A leucine on one helix of the target, an SMP domain-containing protein from Ajellomycetaceae, sits between the third and fourth helices of a 77-residue minibinder.

Target: MSGEIPTTEDIRAAAARGRRFSLDDISDISQAESEITGGGPVRQGPAATAQSFFSKQRKFDEKVEEILAKPPDTITKEDARELQSLEGRALGATPGKQSLSAEVQSIADRNEELAAAGRMHIYSSGDGVYITKEDAAEEQSYEAHMFGGKVPKGSLASQMQSSADKLQNVRRKQGGGY

Starting binder: MTEMERLRKYLKEGDKEAIIELLEEIIKEVKNPYLRKSAIRIRKIVKEAIENEELSLSFKTIRILKALVYIYQEDQK

In silico complex, binder last:
């Protein structure tokens, strides 16, 4: 005997908290809703609502990966605006100050600041993985705490720094401008 | 499927639990003890994101996760 199913309000509240919806979630809700209605799920009911958030969350995830597939110094304010829109749809609420779209906006703002100053920083380790000096420095801080003030040879931070230094040198030799 | 291909798939699906499974495989198989400790720390970050019901990992977390997987694959060659 099926018991309760979530209301559409329950589903919207969960999405606003960041709850991920899976195809299994949608299937379970759809089956329970059908048992209650005696037919199939209803238009704008719980299953349809969960499906809508699943689709919006999927579009948001795809955009995140699209942005991460390019050099960080090419991230634009337009990227951040589009991501903010998709994140808002995925949550059913305005993204907060600590949201991913806010982080991307900060990167885009810094990219414009650096470009205006005539400076550009990019790093690549290949296979579409981009490692910045800032990323390496942050990891070094964690490793220093873990290892008593020293960053070991061969550690993640050490290898990240090596990759970042290589690309920075190539950029300088290629003319130094933009 | 390479570990990087798996990671990209799981990121596109928002499947943090699958990312945890990948990290657990890396922790078990990696020979480099410093990479293992980094993987353990990153696994904790991803577990916290699940517990806190975060829609997505932070941009920094995704970049460090990709860096870890890339370097792990290079280290295993």
């Amino acid at each position: 005997m099926s018991g309760e199913i979530p209301t559409t309000e329950d589903i919207r509240a969960a999405a606003a908290r960041g709850r991920r919806f899976s195809l299994d979630d949608i299937s379970d809700i759809s089956q329970a809703e059908s048992e209650i209605t005696g037919g199939g799920p209803v238009r704008q009911g719980p299953a349809a609502t969960a499906q809508s958030f699943f689709s919006k969350q999927r579009k948001f995830d795809e955009k995140v990966e699209e942005i991460l597939a390019k050099p960080p110094d090419t991230i634009t304010k337009e990227d951040a605006r589009e991501l903010q829109s998709l994140e808002g749809r995925a949550l059913g609420a305005t993204p907060g100050k600590q949201s991913l779209s806010a982080e991307v906006q900060s990167i885009a703002d810094r990219n414009e600041e650096l470009a205006a100053a005539g400076r550009m920083h990019i790093y690549s380790s290949g296979d579409g993985v981009y490692i910045t000096k800032e990323d390496a420095a942050e990891e070094q801080s964690y490793e220093a705490h873990m290892f008593g003030g020293k960053v070991p040879k061969g550690s993640l931070a050490s290898q990240m720094q090596s990759s970042a230094d290589k690309l920075q040198n190539v950029r300088r030799k290629q003319g130094g401008g933009y | 499927m390479t570990e990087m291909e798996r990671l990209r798939k799981y990121l596109k699906e928002g499947d943090k639990e699958a990312i945890i499974e990948l990290l657990e495989e890396i922790i078990k198989e990696v020979k480099n003890p410093y990479l293992r400790k980094s993987a353990i720390r990153i696994r904790k970050i991803v577990k916290e994101a699940i517990e806190n019901e975060e829609l997505s990992l932070s941009f920094k977390t995704i970049r460090i996760l990709k860096a870890l997987v890339y370097i792990y694959q290079e280290d295993q060659k």

That leucine is the target's L156. All structures here are modelled, and every effect on binding is a prediction, not a measurement. Substitutions are in the binder, and each variant is compared with its parent, the best design so far.

## Y34N

Problem: What happens when Y34N removes an aromatic ring from helix 3?

Solution: The variant ranks about level, and the parent stays. Asparagine keeps tyrosine's contacts with target P152 and S155 but loses F147, suggesting that this ring contact is dispensable.

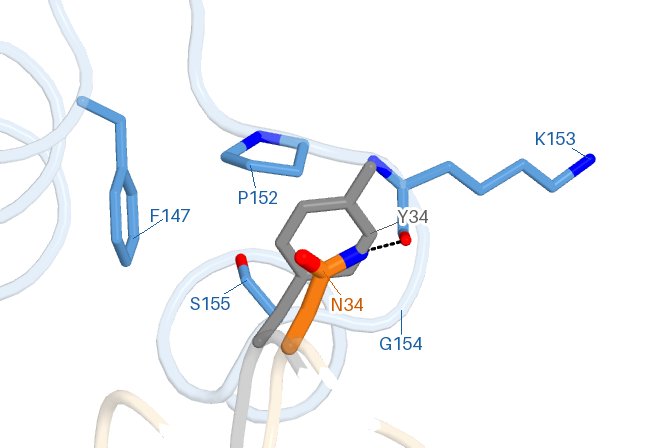
Y34N, with the old side chain gray, the new one orange, and target residues including F147, P152 and S155 blue. These views use one predicted model apiece and draw its polar contacts as dashes; the description keeps to bonds found in a majority of the models.

## I64M, L68I, Y70I

Problem: How does helix 4 respond to I64M, L68I and Y70I together?

Solution: The variant ranks far lower. In the parent, binder I64 and L68 both rest on target L156, and Y70 lies against target V129. The variant cannot be placed reliably, so contacts cannot identify the cause.

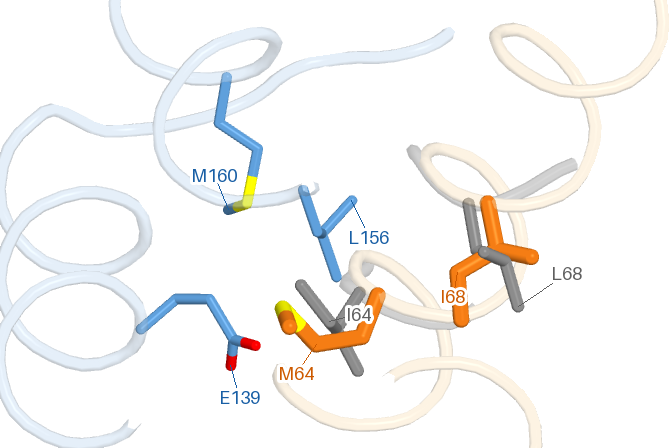
I64M and L68I, with target E139, L156 and M160.

## K37E, E54V, K66I

Problem: What follows from K37E in helix 3, E54V in the next loop and K66I in helix 4?

Solution: This is a far better predicted binder and becomes the parent. Position 37 still touches target F147, and position 54 remains peripheral. Position 66 trades a salt bridge to target E65 for packing against target L68. Meanwhile binder R8 leaves target D127 for E65 and the G128 backbone. The added nonpolar contact may help, but this variant alone cannot apportion credit.

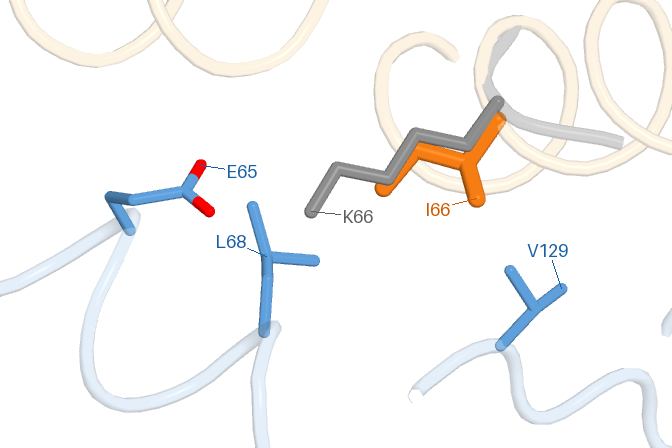
K66I, with target E65, L68 and V129.

## L68F

Problem: What does an aromatic ring do in helix 4, through L68F?

Solution: The rank hardly moves, and leucine stays. Either side chain lies against target L156, so the extra bulk appears to add little.

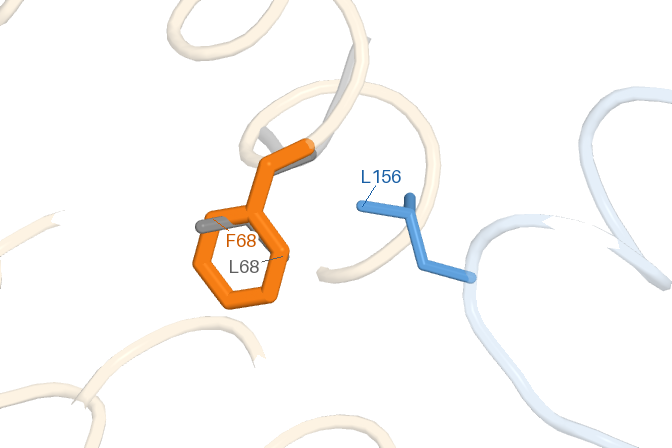
L68F beside target L156.

## R8V

Problem: How does R8V fare in helix 1?

Solution: It is expected to be a much weaker binder. Valine still touches target E65 but cannot form arginine's salt bridge to it, or the hydrogen bond to the target's G128 backbone. Those polar links probably matter.

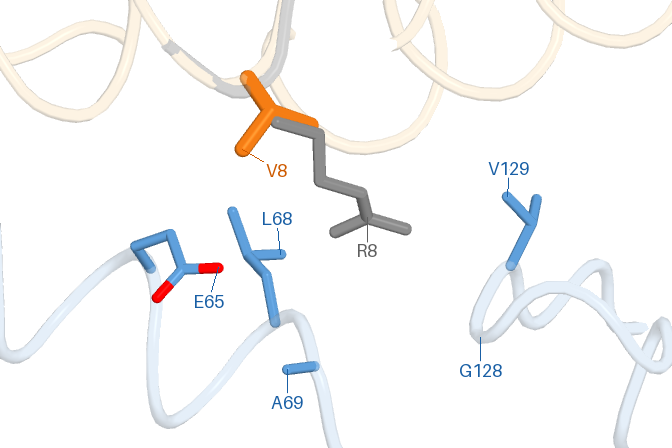
R8V, with target E65, G128 and V129.

## G14H, L68W, Y70H

Problem: What if G14H in the first loop accompanies L68W and Y70H in helix 4?

Solution: The result is a far poorer predicted binder. H14 gains hydrogen bonds to target R20 and D61, and W68 stays on target L156, while H70 keeps target V129 but loses I131. Lost packing, tryptophan's bulk or the loss of glycine's flexibility could each contribute.

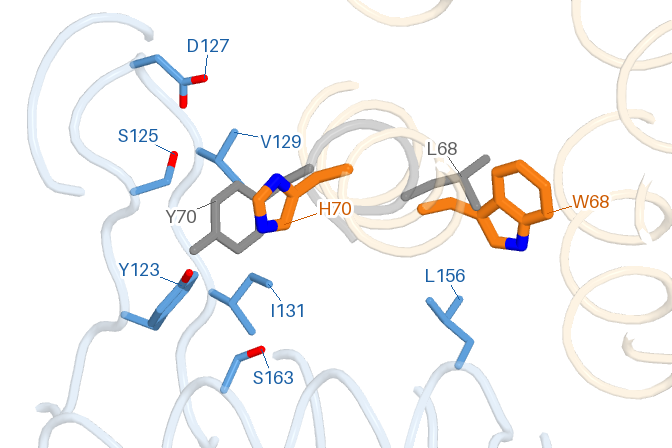
Y70H and L68W, with target V129, I131 and L156.

## Y70K

Problem: What does a positive charge from Y70K bring to helix 4?

Solution: Predicted binding is essentially unchanged, and tyrosine is retained. Lysine preserves the contacts with target V129 and I131 and adds a salt bridge to D127. Its long carbon chain plausibly stands in for the ring.

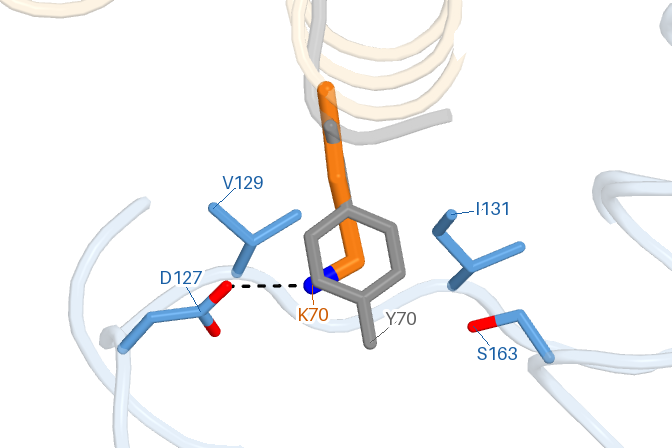
Y70K, with target D127, V129 and I131.

## R8Y

Problem: Where does R8Y, a large neutral replacement in helix 1, rank?

Solution: Far lower than the parent. Tyrosine finds no lasting contact, giving up arginine's links to target E65 and G128. Together with valine, this suggests that the position needs charge and reach.

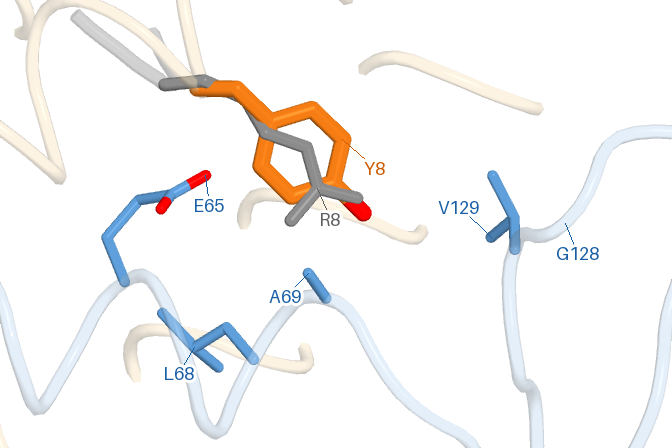
R8Y, with target E65, G128 and V129.

## L55Y, I66F, L68Y

Problem: What comes of L55Y in the loop before helix 4, plus I66F and L68Y within that helix?

Solution: A much weaker binder is expected. L55 nestles among target R20, Q57, F60, A90 and L91, whereas Y55 meets target D61. F66 leaves target L68 for the stretch around P71, and Y68 stays on target L156. The binder seems to shift, though no single substitution can be blamed.

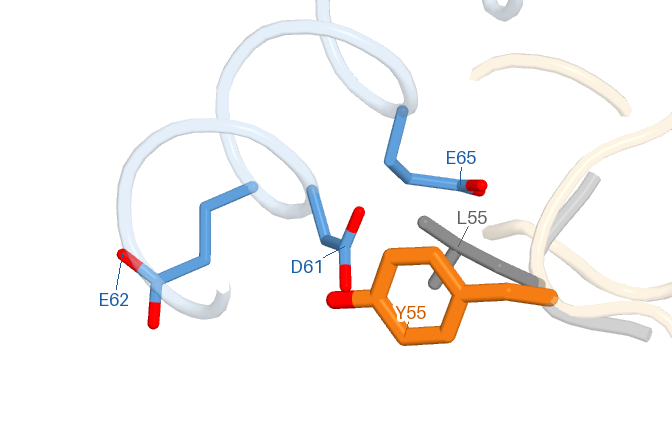
L55Y, with the old binder overlaid on the new pose near target D61, E62 and E65.

## I71A

Problem: What is the effect of trimming a side chain late in helix 4 with I71A?

Solution: The variant ranks much lower. Isoleucine covers target L156, Q159 and M160, while alanine only grazes the first two. A methyl group is probably too small for this largely nonpolar patch.

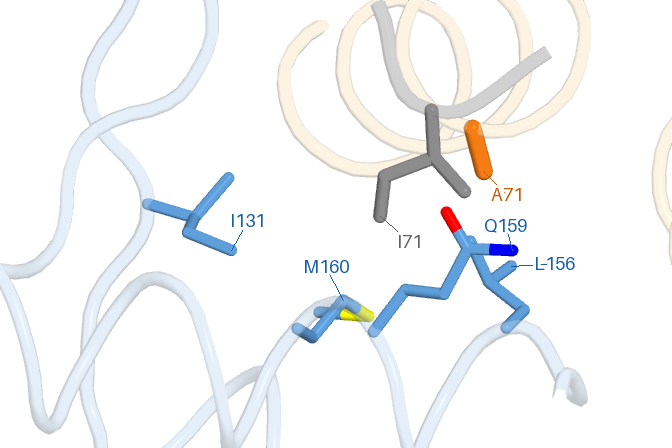
I71A, with target L156, Q159 and M160.

## K16Y

Problem: How does K16Y in helix 2 compare with the parent?

Solution: It ranks higher and is carried forward. Lysine holds a positive charge near target R20, which tyrosine merely brushes. Relief of repulsion is the likely benefit, and binder E53 also gains contact with target R19.

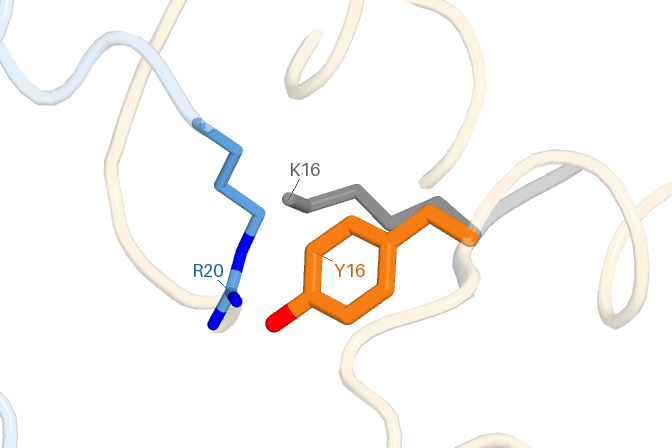
K16Y beside target R20.

## E37P

Problem: What happens when E37P puts proline in helix 3?

Solution: It makes a far poorer predicted binder. Proline keeps glutamate's contact with target F147 and adds M146, but binder Y34 loses its hold on F147. Proline lacks the backbone NH that helices use for hydrogen bonding, so it may distort this one.

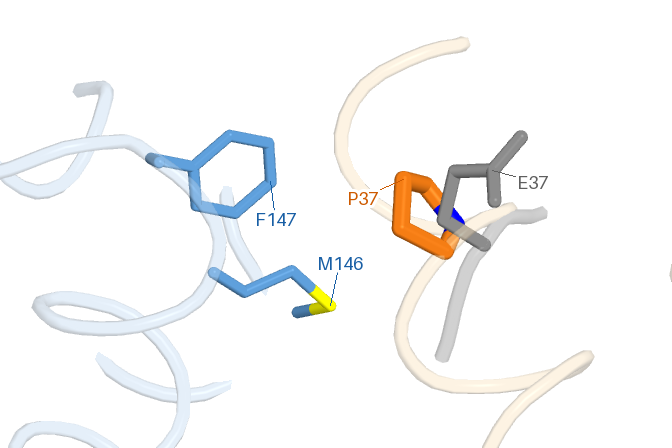
E37P, with target M146 and F147.

## I66K

Problem: What does I66K show by restoring the original lysine in helix 4?

Solution: The variant ranks far lower. The salt bridge to target E65 returns, packing on target L68 disappears, and binder R8 swings back to target D127. This isolates position 66 and supports a real role for K66I in the earlier gain. Lysine may both cover the target's leucine poorly and compete with R8 for E65.

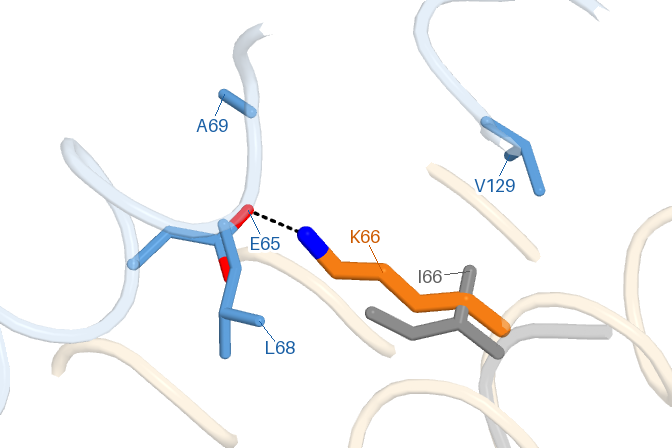
I66K, with target E65, L68 and V129.

## S58H

Problem: How does S58H, just before helix 4, affect the design?

Solution: It is expected to be a stronger binder and becomes the parent. Serine scarcely reaches target L100 and E103. Histidine lies against E103 and hydrogen-bonds to it, probably reinforcing the bonds that the backbones of binder F59 and K60 make to that glutamate.

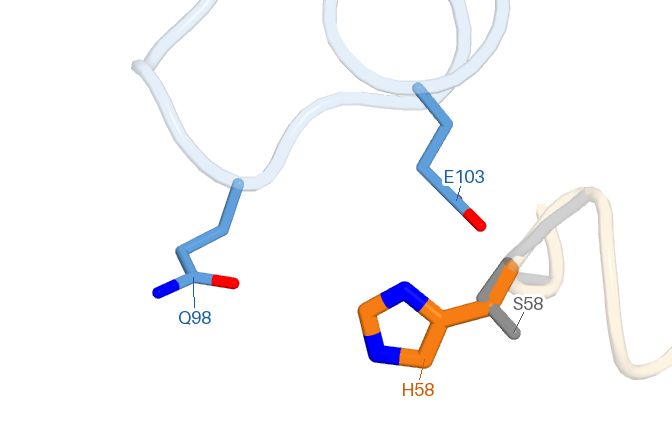
S58H, with target Q98 and E103.

## R8E, L11R, L55F

Problem: What results from R8E and L11R in helix 1, combined with the loop substitution L55F?

Solution: The combination ranks much lower. E8 loses arginine's links to target E65 and G128, although R11, replacing a marginal leucine, pairs with E65. F55 keeps leucine's packing partners and adds target E87, but loses the backbone hydrogen bond to target G18. Earlier variants make R8E a suspect, though its share is not isolated.

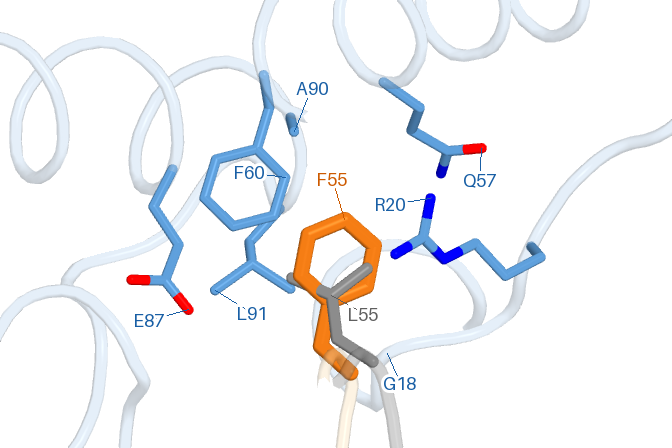
L55F, with target G18, R20, F60, E87 and L91.

## L55E

Problem: What if L55E alone puts a charge in that loop?

Solution: This variant is a much poorer predicted binder. Glutamate makes no persistent contact, forfeiting leucine's packing around target F60 and L91 and its backbone bonds to target G18 and R20. Burying a carboxylate there is probably too costly.

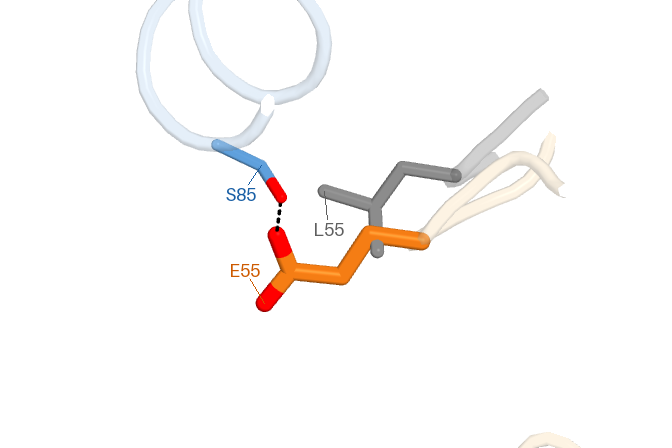
L55E, with the old binder overlaid on the new pose near target S85.

## L11D

Problem: How does the design respond to L11D in helix 1?

Solution: It is expected to be a far weaker binder. Leucine only skims target D61, and aspartate only skims target L68, so direct contacts explain little. Binder R8 loses its salt bridge to target E65, hinting that the new charge disturbs this acidic neighborhood or the helix's own packing.

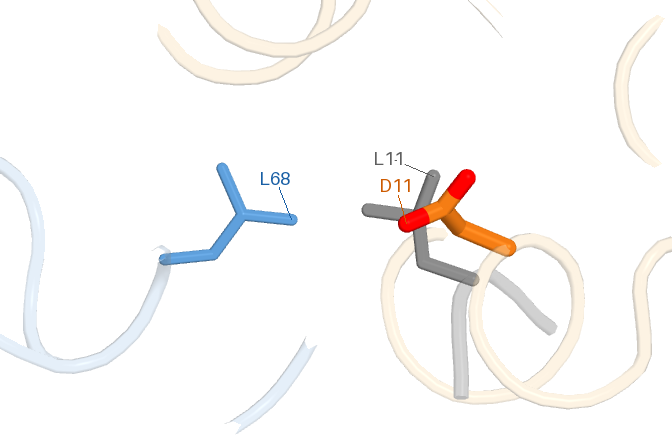
L11D beside target L68.

## What the target wants

The best design carries K16Y, K37E, E54V, S58H and K66I. It ranks far higher than the start, and its interface is predicted with confidence.

Final binder: MTEMERLRKYLKEGDYEAIIELLEEIIKEVKNPYLRESAIRIRKIVKEAIENEVLSLHFKTIRILIALVYIYQEDQK

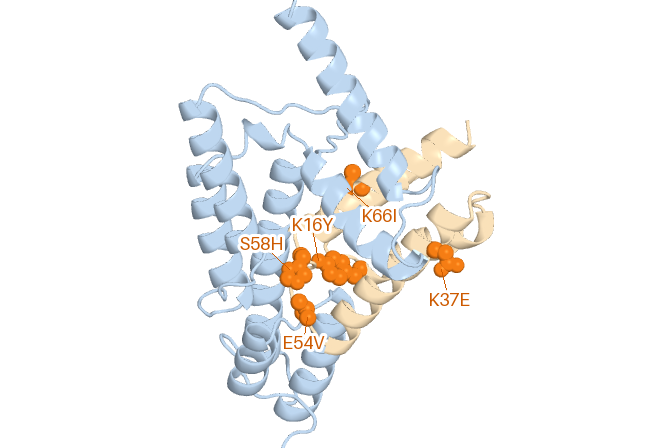
The final complex, with the target pale blue, the binder pale orange and side chains that differ from the start as orange spheres.

The predictions favor aliphatic side chains at binder position 55, beside target F60 and L91; at 66, on target L68; and at 71, over target L156 and M160. Binder F59 also sits deep among nonpolar target residues, though no variant tests it.

Around this packing, they favor arginine at binder position 8 for target E65 and G128, histidine at 58 for target E103, and a neutral residue such as tyrosine at 16, near target R20. Binder positions 34, 68 and 70 allow some latitude, accepting asparagine, phenylalanine and lysine respectively.

The binder changes to avoid, by these predictions, are replacing R8, shrinking I71, putting charge at 55 or 66, and introducing aspartate at 11 or proline at 37.